# Mutations in a minibinder against a COQ10 START domain protein

The binder covers a largely hydrophobic surface of the coenzyme Q-binding protein COQ10 START domain-containing protein from Panagrolaimomorpha. Helical residues, including phenylalanines and a methionine, form one part of this surface. Neighboring strands and loops add further aromatic side chains and a few charged ones.

Target sequence: MIPRSKLITSSFRRLATQASPSPSSDRVMSYSERRLLGFSSEKMFSVVNNVAEYPKFVPWCRQADVKQISKNVQVAELQIGFPPISEHYTSRVTSLEPSVVRSVCTDGRVFNVLETTWRFGPGKPGDPNTTMLHFSLDFEFKSALHAYFAHMFFDQVVKTMVGAFLKRTEAIYGAPSFDHFVSKAEVLAYKH

Starting binder sequence: ETEVEKFLKRLLRKMKKFLSKEFYEEFKSLAEDYLEKHIENEDDIDDIYLFWFFLYIKYVELAQ

The 64-residue binder meets the target mainly through its first and third helices. All structures and outcomes here are computational predictions, and binding has not been measured. Each design mutates the best design so far and is compared with it.

## D47N

Binder D47, in helix 3, only grazes target P59 and T160. Replacing it with asparagine is predicted to be strongly beneficial, and the mutation is carried forward. N47 rests against target P59. Binder M15 gains contact with target F149, and binder F53 and I57 with target F141, while binder K58 leaves target I85. Removing a charge beside a hydrophobic surface probably lets the helix settle at a lower desolvation cost.

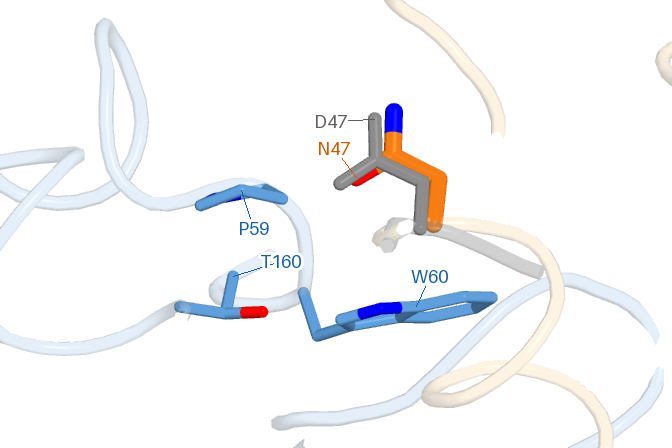
D47N near target P59, W60 and T160, with the old side chain in gray, the new one in orange and target residues in blue. Dashes in these pictures mark polar contacts in a single prediction; the description keeps to bonds found in a majority of the models.

## D46N

The adjacent binder residue, D46, lies against target T160. With asparagine here, predicted affinity decreases, so aspartate stays. N46 still touches T160, but binder M15, F51 and F53 lose hydrophobic contacts. In the starting design D46 forms a salt bridge with target K159, which suggests that its charge is useful.

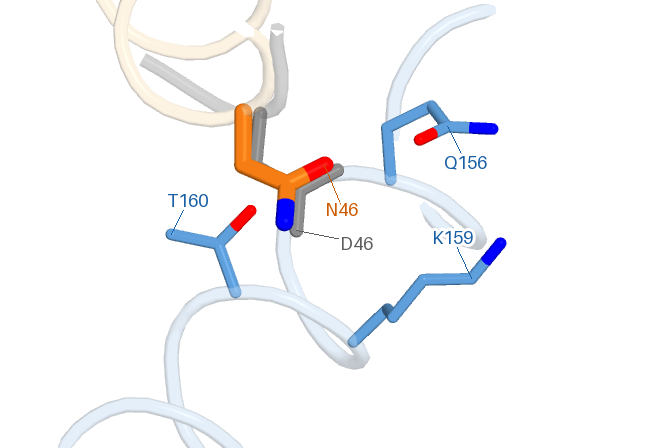
D46N beside target Q156, K159 and T160.

## F7M

In helix 1, binder F7 sits on target M152 and F153. The methionine variant is expected to be a much weaker binder and is set aside. M7 keeps M152 but loses F153, and binder L11 and K14 lose target M152, although some contacts form elsewhere. A flexible chain seems a poor substitute for the ring's broad face.

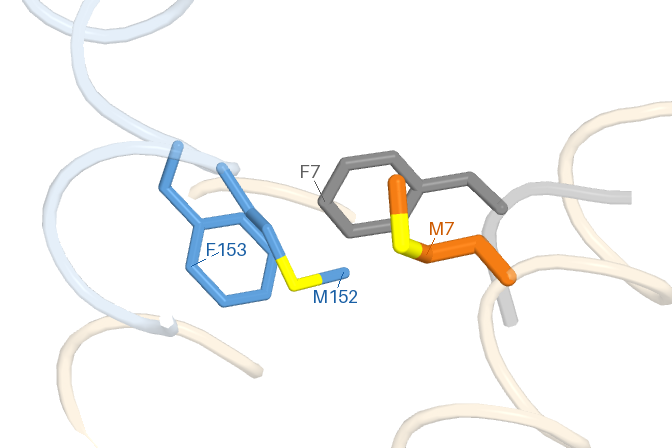
F7M with target M152 and F153.

## Y49S

Binder Y49, in helix 3, leans on target Q156. Mutation to serine is predicted to be highly deleterious, and tyrosine is retained. S49 still touches Q156, so the contacts alone do not explain the result. The smaller side chain may simply bury less surface.

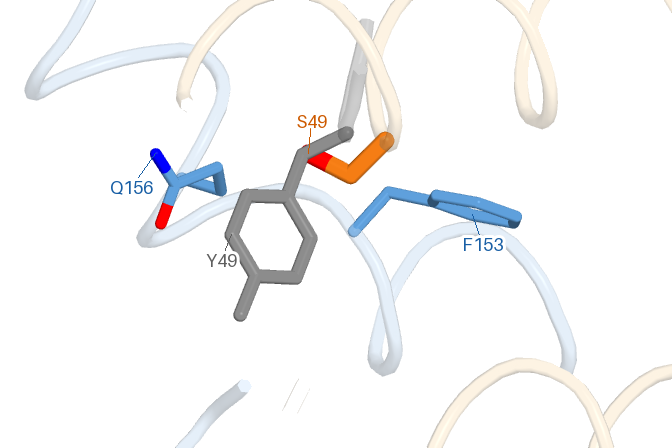
Y49S near target F153 and Q156.

## L11D

Aspartate replaces binder L11, a helix 1 residue that contacts target M152 and F153. Predicted affinity falls sharply, and leucine stays. The variant cannot be placed on the target with confidence. Burying a carboxylate against these nonpolar side chains is probably too costly.

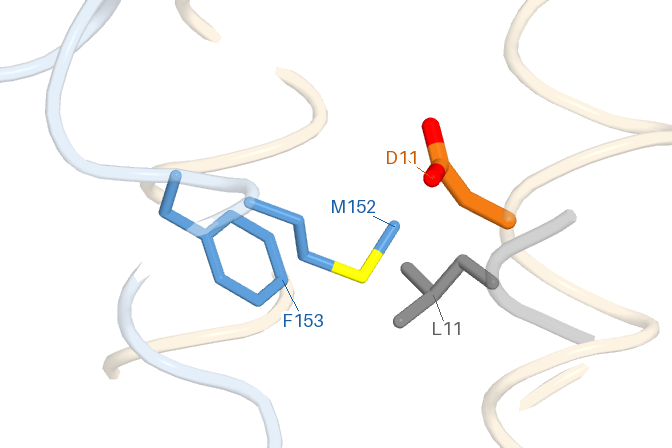
L11D, with the variant overlaid on the earlier design's pose beside target M152 and F153.

## K14M

Further along helix 1, binder K14 lies across target F149 and M152. Methionine at this position is expected to give a weaker binder and is not kept. M14 touches only F149. Binder E61 gains packing against target R109, but binder F53 loses target F141, and binder Y56 loses its packing against target H146 and its hydrogen bond to the F149 backbone. Lysine may suit this site because its chain can pack while its charged tip stays solvated.

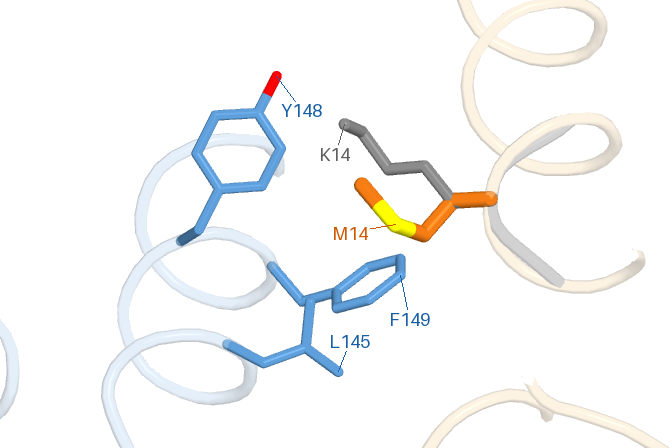
K14M near target L145, Y148 and F149, with the old binder overlaid on the new pose.

## L50S and F53S

Two helix 3 residues become serine: binder L50, which touches target W60, V157 and T160, and binder F53, which touches target F141, F153 and V157. The pair is predicted to be severely deleterious and is discarded. No reliable binding pose emerges. Loss of hydrophobic bulk at the center of the interface is the likely cause, though the two effects cannot be separated.

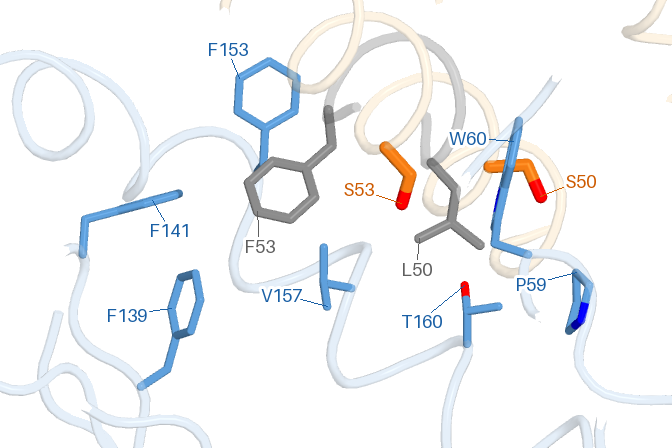
L50S and F53S, overlaid on the earlier design's pose, among target W60, F141, F153, V157 and T160.

## F53Y

Tyrosine adds a hydroxyl to binder F53, whose ring sits among target F141, F153 and V157. A large decrease in predicted affinity follows, so phenylalanine remains. Y53 keeps only F153, and binder F51, Y56 and I57 also lose contacts, although binder E61 gains a hydrogen bond to target H146. This nonpolar pocket appears to accommodate the extra length and polarity poorly.

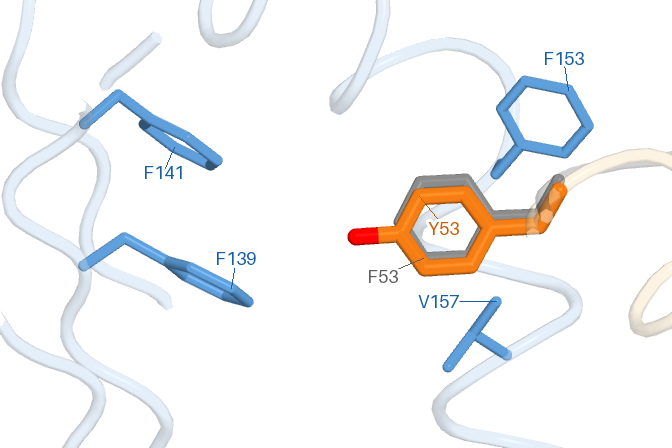
F53Y among target F139, F141, F153 and V157.

## Y56M

Binder Y56, in helix 3, contacts target H146, F149 and F153 and hydrogen-bonds to the backbone of the first two. The methionine variant is expected to be a stronger binder and becomes the best design so far. M56 gives up the hydrogen bonds and nestles against target F149, A150 and F153. Binder W52, F53 and V60 gain contacts with target F153, A150 and F149, respectively. A slimmer side chain plausibly lets the helices fit more closely.

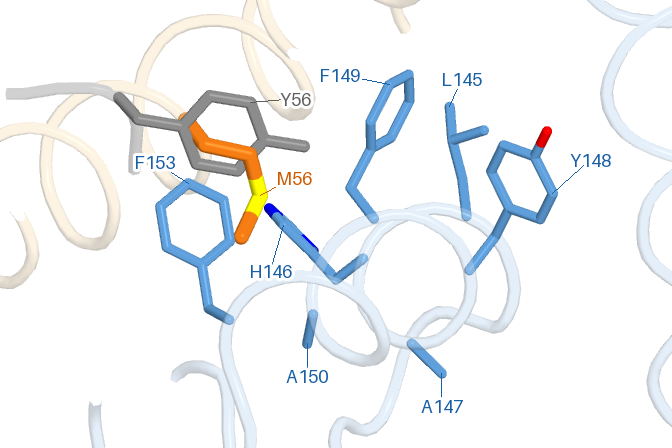
Y56M alongside target H146, F149, A150 and F153.

## N47I and I57Q

Isoleucine replaces binder N47, which now touches target F82. Glutamine replaces binder I57, which contacts target F141 and H146 and makes a backbone hydrogen bond to the latter. Together they greatly decrease predicted affinity, and neither is kept. The binder shifts: I47 touches target P59 and F82, Q57 retains only its packing against H146, and binder F18 loses target Y148. A polar amide may be unsuitable beside F141, but either mutation could be responsible.

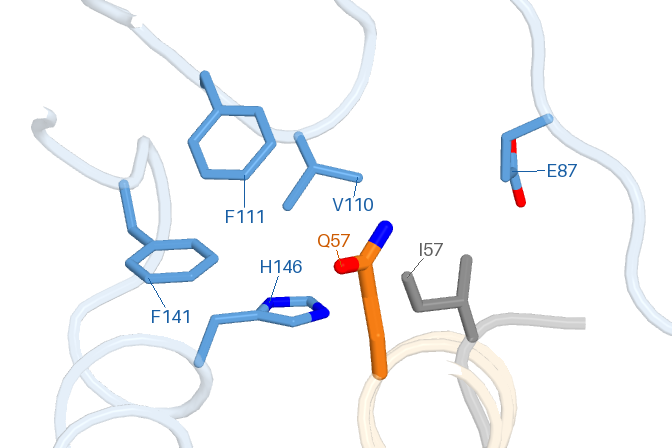
I57Q near target E87, V110, F111, F141 and H146.

## L50M and F51Y

Binder L50, now against target W60 and F82, becomes methionine, and binder F51, against target F82 and I85, becomes tyrosine. Predicted affinity increases, and both mutations are carried forward. M50 keeps the leucine's partners and also reaches target V157 and T160, while Y51 touches only F82. Binder F18, F53 and F54 lose some packing. Methionine's longer reach may outweigh these losses, but neither mutation is tested alone.

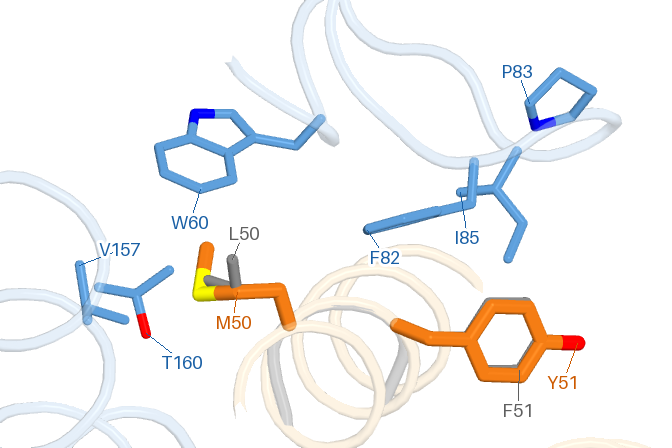
L50M and F51Y with target W60, F82, I85, V157 and T160.

## F7I

Binder F7, still resting on target M152 and F153, is changed to isoleucine. This is predicted to be strongly deleterious, and F7 stays. I7 only brushes M152. The shorter, branched side chain apparently cannot span the gap, so hydrophobicity alone seems insufficient here.

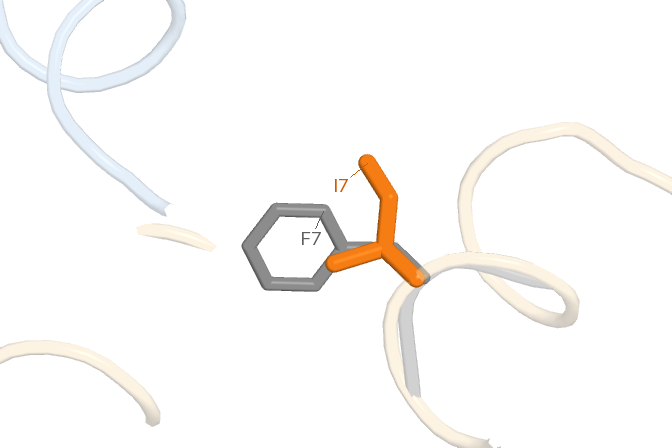
F7I, with the old binder overlaid on the new pose and no target residue close enough to draw.

## I57L

Leucine replaces its isomer at binder I57, next to target F141 and H146. The mutation is predicted to be neutral, and the best design so far is unchanged. L57 preserves both contacts and the backbone hydrogen bond to H146, while binder F53 regains target A150. Either branching pattern seems to fit.

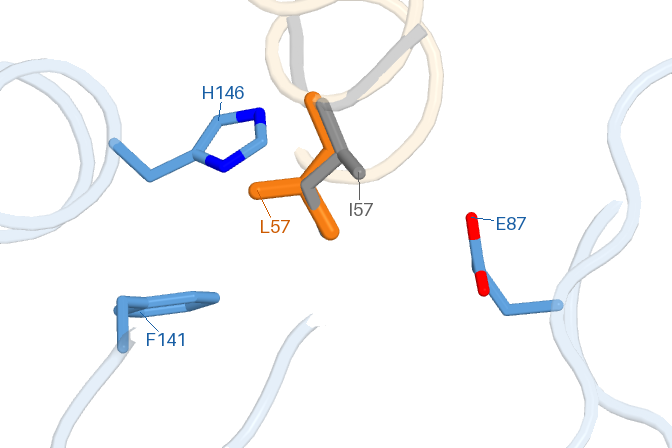
I57L beside target E87, F141 and H146.

## F7R

Arginine takes the place of binder F7 and its ring contacts with target M152 and F153. A much weaker binder is expected, and the design is dropped. R7 hydrogen-bonds to the M152 backbone and forms a salt bridge with target D155. These polar interactions apparently cannot repay the lost aromatic packing.

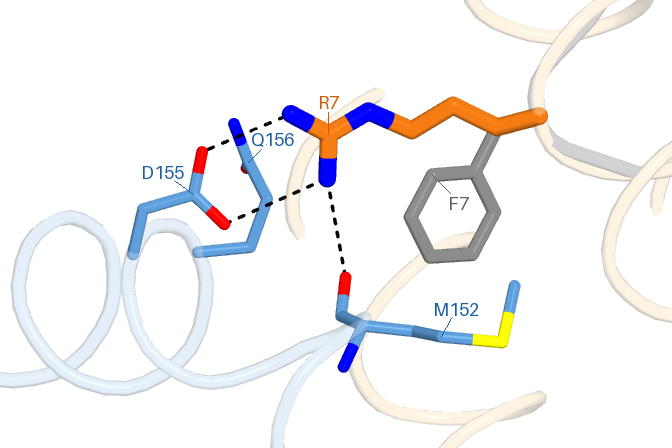
F7R near target M152, D155 and Q156, with the old binder overlaid on the new pose.

## F53W

Binder F53, now surrounded by target F139, F141, F153 and V157, is enlarged to tryptophan. Predicted affinity decreases, so phenylalanine is kept. W53 retains all these partners and adds target A150, leaving the decline unexplained by contacts. The larger, slightly polar indole may fit the pocket less comfortably.

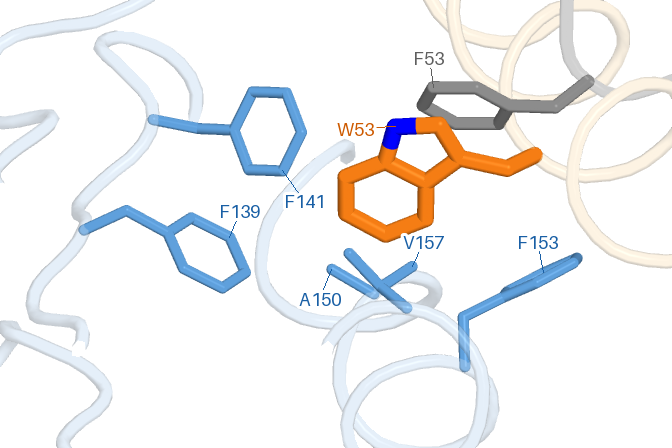
F53W among target F139, F141, A150, F153 and V157.

## The design with D47N, L50M, F51Y and Y56M

The best design overall carries these four helix 3 mutations. It is expected to be a much stronger binder than the starting design, and its interface is predicted with confidence.

Final binder sequence: ETEVEKFLKRLLRKMKKFLSKEFYEEFKSLAEDYLEKHIENEDDIDNIYMYWFFLMIKYVELAQ

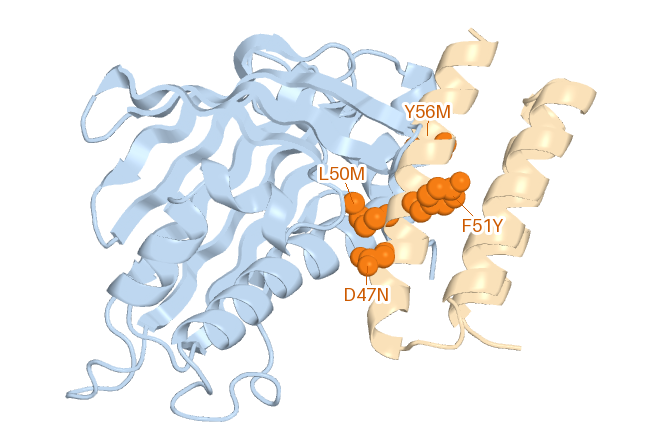
The final complex, with the target in pale blue, the binder in pale orange and side chains that differ from the start as orange spheres.

The predictions favor a hydrophobic binder face fitted around target F149, M152, F153 and V157 and extending to target W60, F82 and F141. On binder helix 1, they favor phenylalanine at 7, nonpolar leucine at 11 and lysine over methionine at 14. On helix 3, they favor phenylalanine at 53, tyrosine over serine at 49, methionine at 56, and isoleucine or leucine at 57. Methionine at 50 and tyrosine at 51 are supported only as a pair. Charge preferences are local, with aspartate favored at binder position 46, near target K159, and neutral asparagine at 47.

The binder changes to avoid, according to these predictions, are removing the ring at 7 or 49, placing an acid at 11, shrinking 50 and 53 together to serine, and giving 53 a larger or more polar ring.